# Shaping a minibinder for a Streptomyces anti-sigma factor antagonist

The target is an anti-sigma factor antagonist from Streptomyces, or possibly one domain of it.

Target sequence: MDREAVGTADLGRLRVEVRQVGHTAVFTPSGELDHHTADVLAEPLGAAVDAGVTRLVIDCANLAFCDSTGLNVLLGARLRVEAIGGAVHLAAMRPTVARVFEITGAEAVFTLHDTLDQALQE

Starting binder sequence: NKENRKLLLRIFLKNLKGKISDEEYEKMSKKVDEVLKKLDSGDDEAFELFNEVFDELFDILLEAFEKQNQ

Predicted starting complex, target first:
């Protein structure tokens, strides 16, 4: 019982959907981004950059939690994509996560948009 | 690569000013200074120390903010 759902329990904490919209890869994390789940988002972000995708949008509408490890994942993606001339955009953060960015000052390091549509505009 | 990590550490530390005791602030400032030096020197252990100090700063900031709102 306790081990029957190892993959399911881990997946229940964070899932990441990836889709292509034009030349932009859109990543939609659902759940909690922390030290247990960091790779669930970090790996697809890295794979997109390795494939030459230069515009990354992270749709944060379903992101319930983000700690320091989560901020490091986002920072790492920004640094990697900028090295190939691209950019990372964050969109639609819930008030609780947005407050973490505000309290820490992390909003000064990232490009934030109120809505996904705004992040997708050129 | 290391410049954005340094900037984030400096921002987090700046936001602690006045929210914790001067003694606690000075302790964190020294830890941050150590990380900044290791990042500049390219020390192989710089990222591990960065993660530890960054996690500590993050937790202290959020705790301090919660106390201000109570």
């Amino acid at each position: 019982m306790d081990r029957e759902a190892v993959g399911t329990a881990d997946l229940g904490r964070l899932r990441v959907e990836v889709r292509q919209v034009g030349h932009t890869a859109v990543f939609t994390p659902s759940g909690e981004l922390d030290h247990h789940t960091a790779d669930v988002l970090a790996e697809p972000l890295g794979a997109a950059v390795d494939a030459g995708v230069t515009r990354l949008v992270i749709d944060c509408a379903n992101l319930a939690f983000c700690d320091s490890t989560g901020l490091n994942v986002l920072l790492g993606a920004r640094l990697r994509v900028e090295a190939i001339g691209g950019a990372v955009h964050l969109a639609a953060m819930r008030p609780t996560v947005a407050r973490v960015f505000e309290i820490t000052g992390a909003e000064a390091v990232f490009t934030l948009h109120d809505t996904l549509d705004q992040a997708l505009q050129e | 690569n290391k410049e954005n990590r340094k900037l984030l550490l400096r921002i987090f530390l700046k936001n602690l000013k006045g929210k914790i005791s001067d003694e606690e602030y000075e302790k964190m400032s020294k830890k941050v200074d150590e990380v900044l030096k290791k990042l500049d020197s390219g020390d192989d252990e710089a990222f591990e120390l960065f993660n530890e100090v960054f996690d500590e700063l993050f937790d202290i900031l959020l705790e301090a903010f919660e106390k201000q709102n109570q």

Every structure and binding outcome here is a computational prediction, not a laboratory measurement.

## Binder helices 1 and 3

Problem: What verdict would you give the binder mutation D55N, in helix 3?

Solution: Neutral; predicted binding is about flat, and the starting design remains the running best. Aspartate and asparagine both hydrogen-bond to target S68, which suggests that this bond does not need a negative charge. Elsewhere, binder F12 gains contact with target A106, while binder N4 loses target L75.

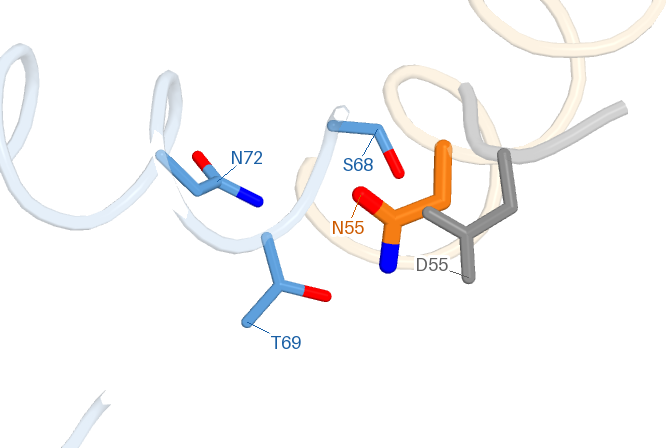
D55N beside target S68, T69 and N72, with the old side chain gray, the new one orange and target residues blue. In every panel, a dashed line is a polar contact in that particular model; the description keeps to bonds found in a majority of the models.

Problem: Evaluate F58G, in helix 3: better binder, worse binder, or equivalent?

Solution: A worse binder, by prediction. The F58 ring rests against target D67, S68, L71, V100 and T104, whereas the glycine design cannot be placed on the target with confidence. Glycine has no side chain to cover this patch and may also loosen the helix.

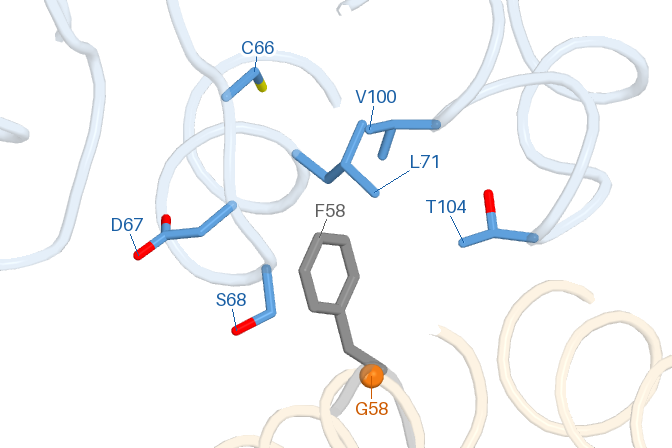
F58G laid onto the earlier design's pose, near target D67, S68, L71, V100 and T104.

Problem: Does N51Q, in helix 3, enhance binding to the target?

Solution: No, predicted binding is essentially unaltered. Binder N51 hydrogen-bonds to target N72, which the longer glutamine only grazes. That bond apparently contributes little.

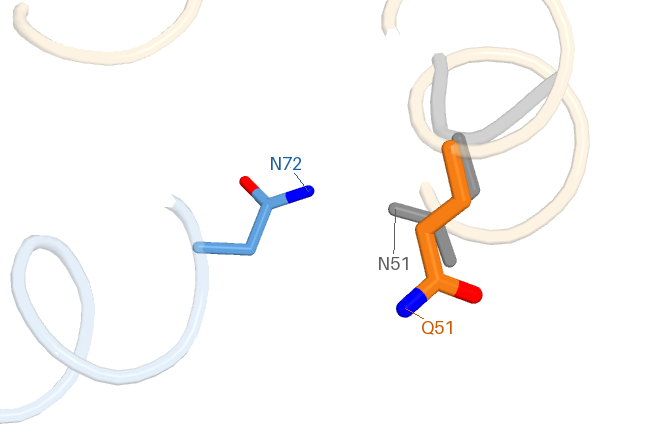
N51Q beside target N72.

Problem: What verdict would you give F12Y, in helix 1?

Solution: Unfavourable; predicted binding goes down. Binder F12 lies against target T104, and the tyrosine design has no reliable placement. The added hydroxyl may be hard to accommodate in a close, largely nonpolar space.

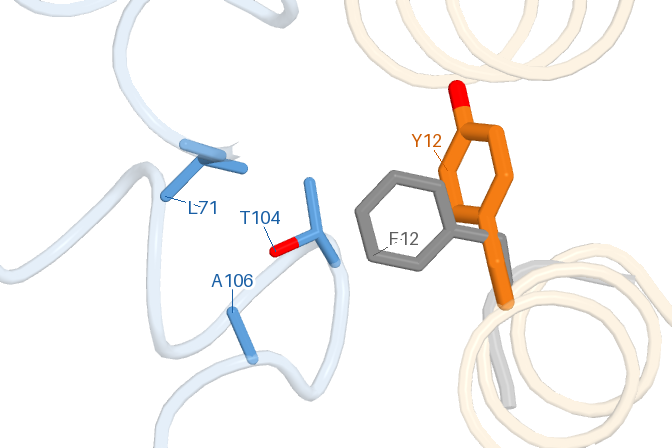
F12Y laid onto the earlier design's pose, near target L71, T104 and A106.

Problem: Is the design with F50S, in helix 3, better, worse or equivalent?

Solution: It is predicted to be worse. Binder F50 only brushes target N72, yet with serine the binding arrangement becomes uncertain. So faint a contact does not explain the loss; perhaps the ring supports the binder's own fold.

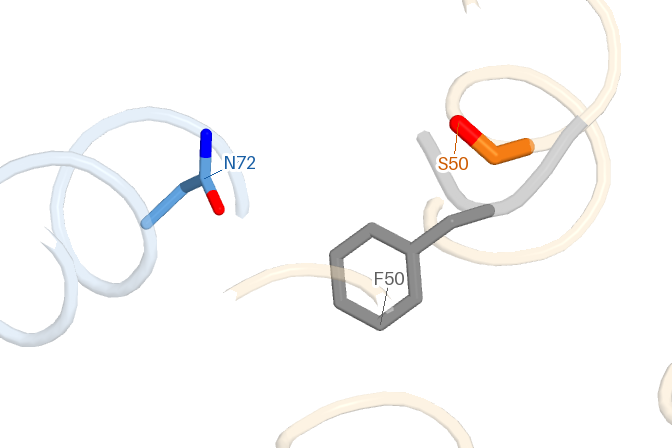
F50S beside target N72.

Problem: Does L7F, in helix 1, enhance binding?

Solution: No, computed binding stays about level. Leucine touches target V109, and phenylalanine reaches target A108 as well. Covering more surface brings no evident benefit here, so L7 stays.

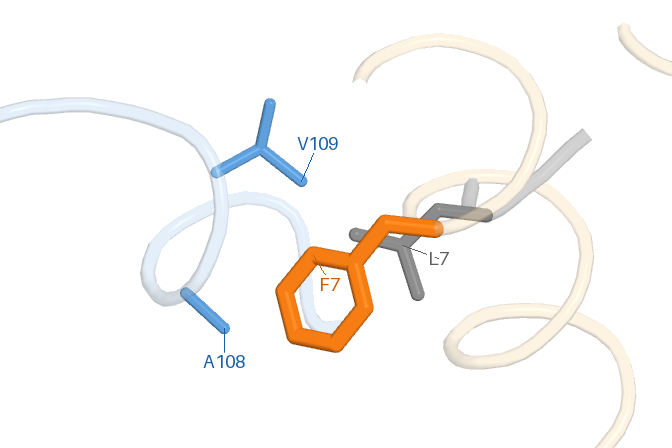
L7F beside target A108 and V109.

## Along the target helix from S68 to L79

Problem: What verdict would you give F54K, in binder helix 3?

Solution: Favourable; predicted binding rises sharply, and this design becomes the running best. Phenylalanine lies against target S68, L71 and N72, whereas lysine lies along S68 and T69 and hydrogen-bonds to T69. A flexible chain ending in an amine plausibly suits these hydroxyl-bearing residues better than a ring does.

Changes in helix 1 may contribute too. Binder N4 gains a hydrogen bond to target N72 and contact with target G76, and binder F12 reaches target S68, although binder N15 loses its bond to the backbone of target T104.

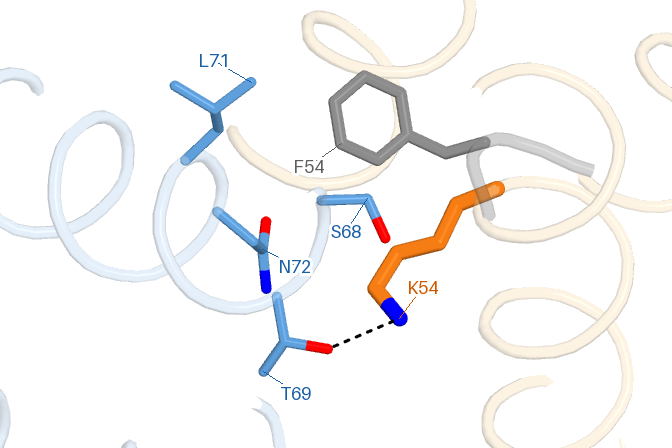
F54K among target S68, T69, L71 and N72.

Problem: Evaluate N4T, in helix 1: better, worse or equivalent?

Solution: A better binder in the prediction, so N4T joins F54K in the running best. Asparagine hydrogen-bonds to target N72 and touches target L75, G76 and L79, while threonine keeps only L75 and G76. The contacts alone do not explain the gain, though threonine's methyl group may suit this nonpolar stretch.

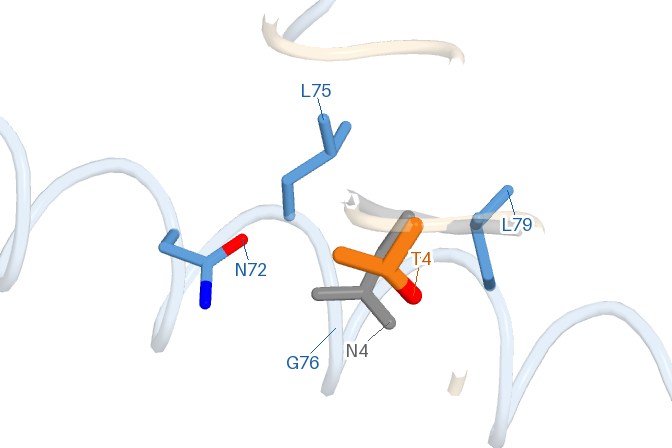
N4T beside target N72, L75, G76 and L79.

## Facing target I103 and T104

Problem: Does L61A, in helix 3, enhance binding?

Solution: No, it reduces predicted binding. Leucine sits against target T104, while alanine meets target I103 instead. Binder F65 gains target E102, but binder I11 loses target G105, and binder F58 loses target D67 and S68. Leucine's bulk probably helps seat the surrounding interface.

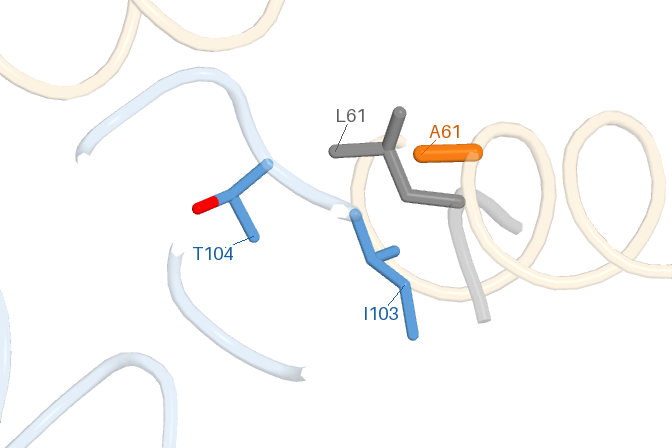
L61A beside target I103 and T104.

Problem: What is your verdict on F58I?

Solution: Unfavourable; modelled binding goes down. In the running best, F58 covers target D67, S68, V100 and T104, whereas isoleucine meets S68 and L71, and the binder shifts. Binder T4 trades target L75 and G76 for L79 and a hydrogen bond to E82. Binder R5 also reaches target L79, and binder L7 leaves target L75. Being hydrophobic seems insufficient at position 58 without the ring's size and shape.

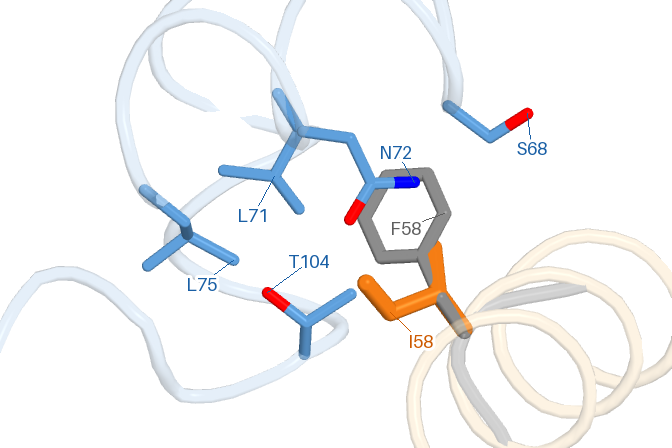
F58I with the old binder laid onto the new pose, near target S68, L71, N72, L75 and T104.

## Binder helix 2, the adjoining loop and helix 1

Problem: Does K27E, in helix 2, make a better, worse or equivalent binder?

Solution: An equivalent one, as computed. Neither residue makes lasting contact with the target, which is probably why reversing the charge matters so little.

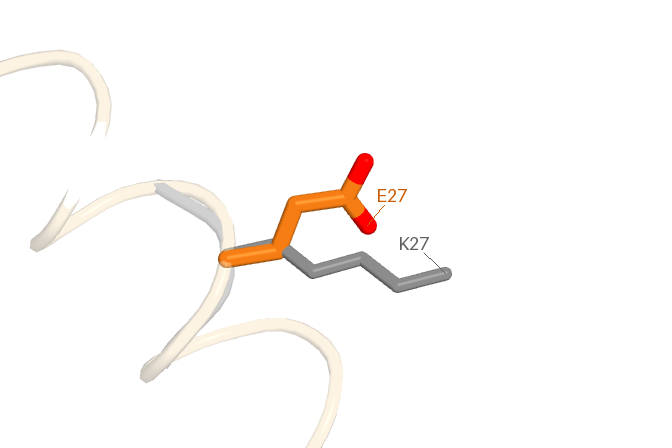
K27E, with no target residue close enough to be drawn.

Problem: Does the loop mutation K19I enhance binding?

Solution: No, it greatly reduces predicted binding. Lysine only skims target I103, and isoleucine has no consistent target contact. Binder N15 also loses its hydrogen bond to the backbone of target I103 and its contact with target G105. The damage may therefore be indirect, with a branched, nonpolar residue reshaping the loop and the nearby end of helix 1.

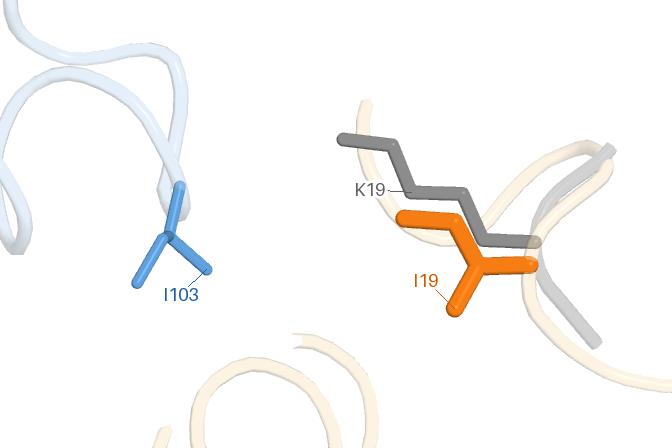
K19I near target I103.

Problem: What verdict would you give R5Y, in helix 1?

Solution: Neutral; expected binding is about flat. Arginine hardly reaches target N72, while tyrosine settles against it. A ring beside this polar residue seems to add little, and R5 stays.

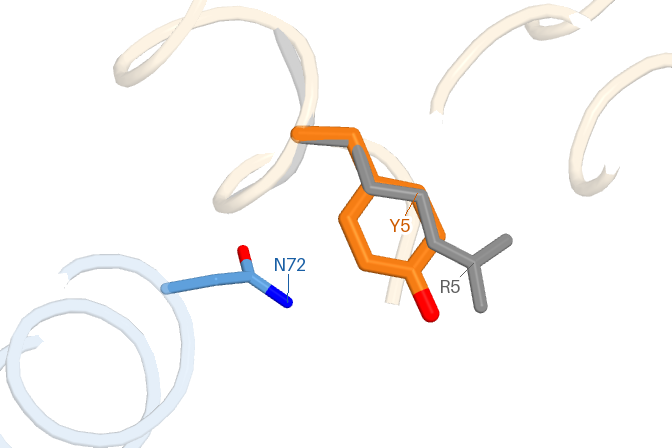
R5Y beside target N72.

## Binder helix 3 against target R99 to T104

Problem: Evaluate F58Q: better binder, worse binder, or equivalent?

Solution: A far worse binder, by prediction. Phenylalanine spans target D67, S68, V100 and T104, but the glutamine design finds no dependable position. A flexible polar amide is probably a poor substitute for the broad nonpolar ring.

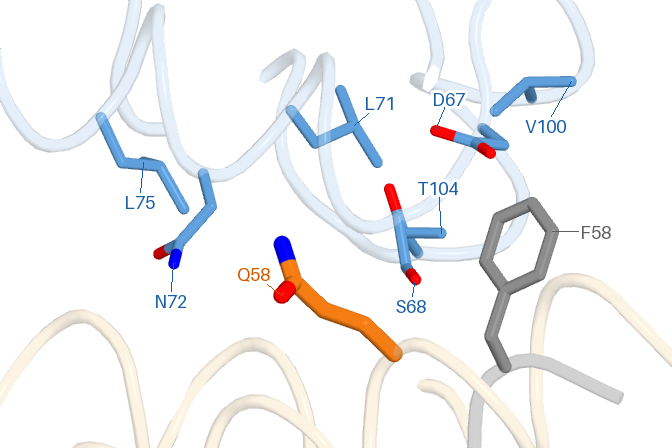
F58Q near target residues including D67, S68, V100 and T104.

Problem: Does F65W, further along helix 3, enhance binding?

Solution: No, predicted binding falls steeply. Both rings lie against target R99 and I103, so the contacts do not account for the drop. The larger tryptophan may simply fit awkwardly.

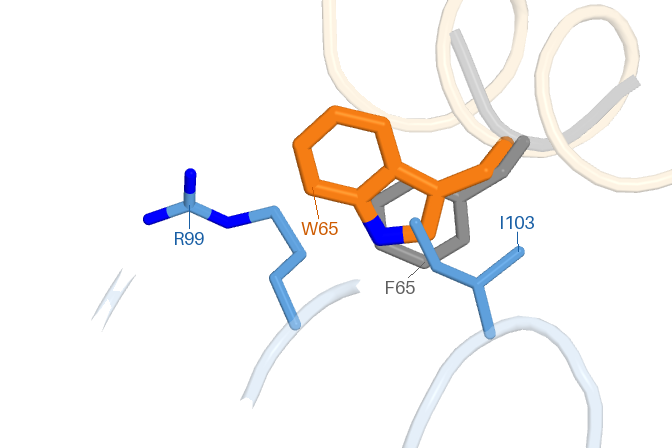
F65W beside target R99 and I103.

Problem: What is your verdict on F58N?

Solution: Strongly unfavourable; computed binding drops a long way. In place of the ring's contacts with target D67, S68, V100 and T104, asparagine gives no trustworthy arrangement. Taken with glycine, isoleucine and glutamine, this suggests that the site needs both bulk and a flat nonpolar face.

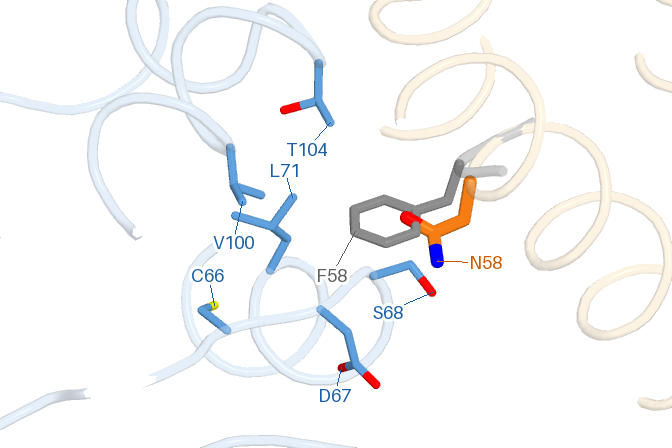
F58N laid onto the earlier design's pose, near target D67, S68, L71, V100 and T104.

Problem: Is the F65D design better, worse or equivalent?

Solution: It is predicted to be better, and F65D joins N4T and F54K in the running best. Phenylalanine rests against target R99 and I103; aspartate keeps the I103 contact and forms a salt bridge with R99. Binder K19 also gains a hydrogen bond to the backbone of target I103. Given the tryptophan result, matching the arginine's charge appears more useful here than aromatic bulk.

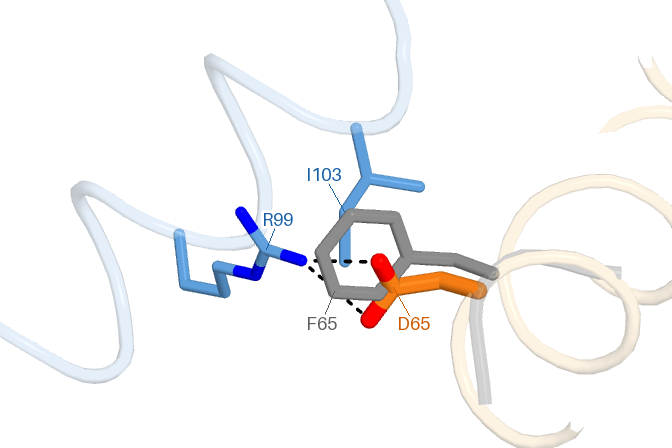
F65D beside target R99 and I103.

## The binder's N-terminus and the contact with target S68

Problem: Does N1S enhance binding?

Solution: No, predicted binding is about the same, so N1 stays. Neither asparagine nor serine keeps in touch with the target from this terminal loop, which likely leaves the mutation little to affect.

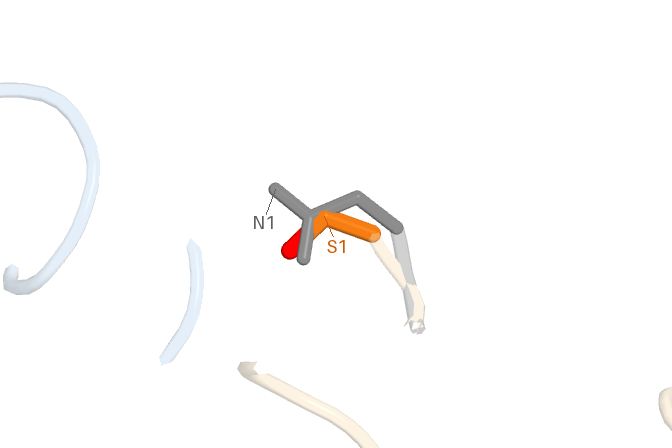
N1S, with no target residue near enough to be drawn.

Problem: What verdict would you give D55N now that its neighbour is K54?

Solution: Neutral; modelled binding is about flat, and D55 is retained. Both side chains hydrogen-bond to target S68, as they do in the starting background. The charge again seems dispensable.

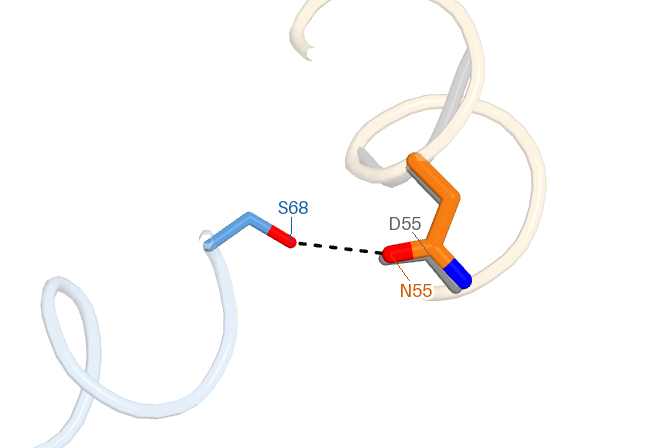
D55N beside target S68.

## The whole interface

The best design overall carries N4T, F54K and F65D. It is predicted to bind far better than the starting design, and its interface is modelled with confidence.

Final binder sequence: NKETRKLLLRIFLKNLKGKISDEEYEKMSKKVDEVLKKLDSGDDEAFELFNEVKDELFDILLEADEKQNQ

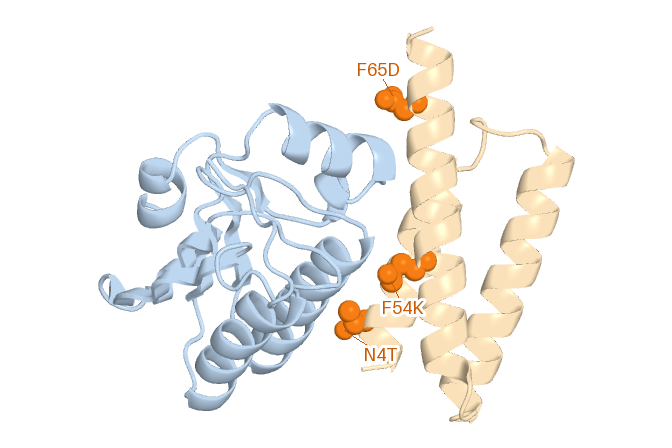
The final complex, with the target pale blue, the binder pale orange and the side chains that differ from the start as orange spheres.

The predictions favour a nonpolar centre built from binder helices 1 and 3. It calls for phenylalanine at 58 over target D67, S68, V100 and T104, phenylalanine at 12 against target S68, L71 and T104, and leucine at 61 on target T104. Binder L7, L8, I11 and L62 extend this surface, and binder F50, beside target N72, is worth keeping. At binder position 4, facing target L75 and G76, threonine is preferred to asparagine.

Around that centre, the predictions favour matched polar partners: lysine at 54 to hydrogen-bond with target S68 and T69, and aspartate at 65 to pair with target R99. Either aspartate or asparagine at 55 can bond to target S68, while binder N15 and K19 hold the backbone of target I103.

They argue against a smaller or polar residue at binder position 58, tyrosine at 12, serine at 50, alanine at 61, isoleucine at 19 and tryptophan at 65.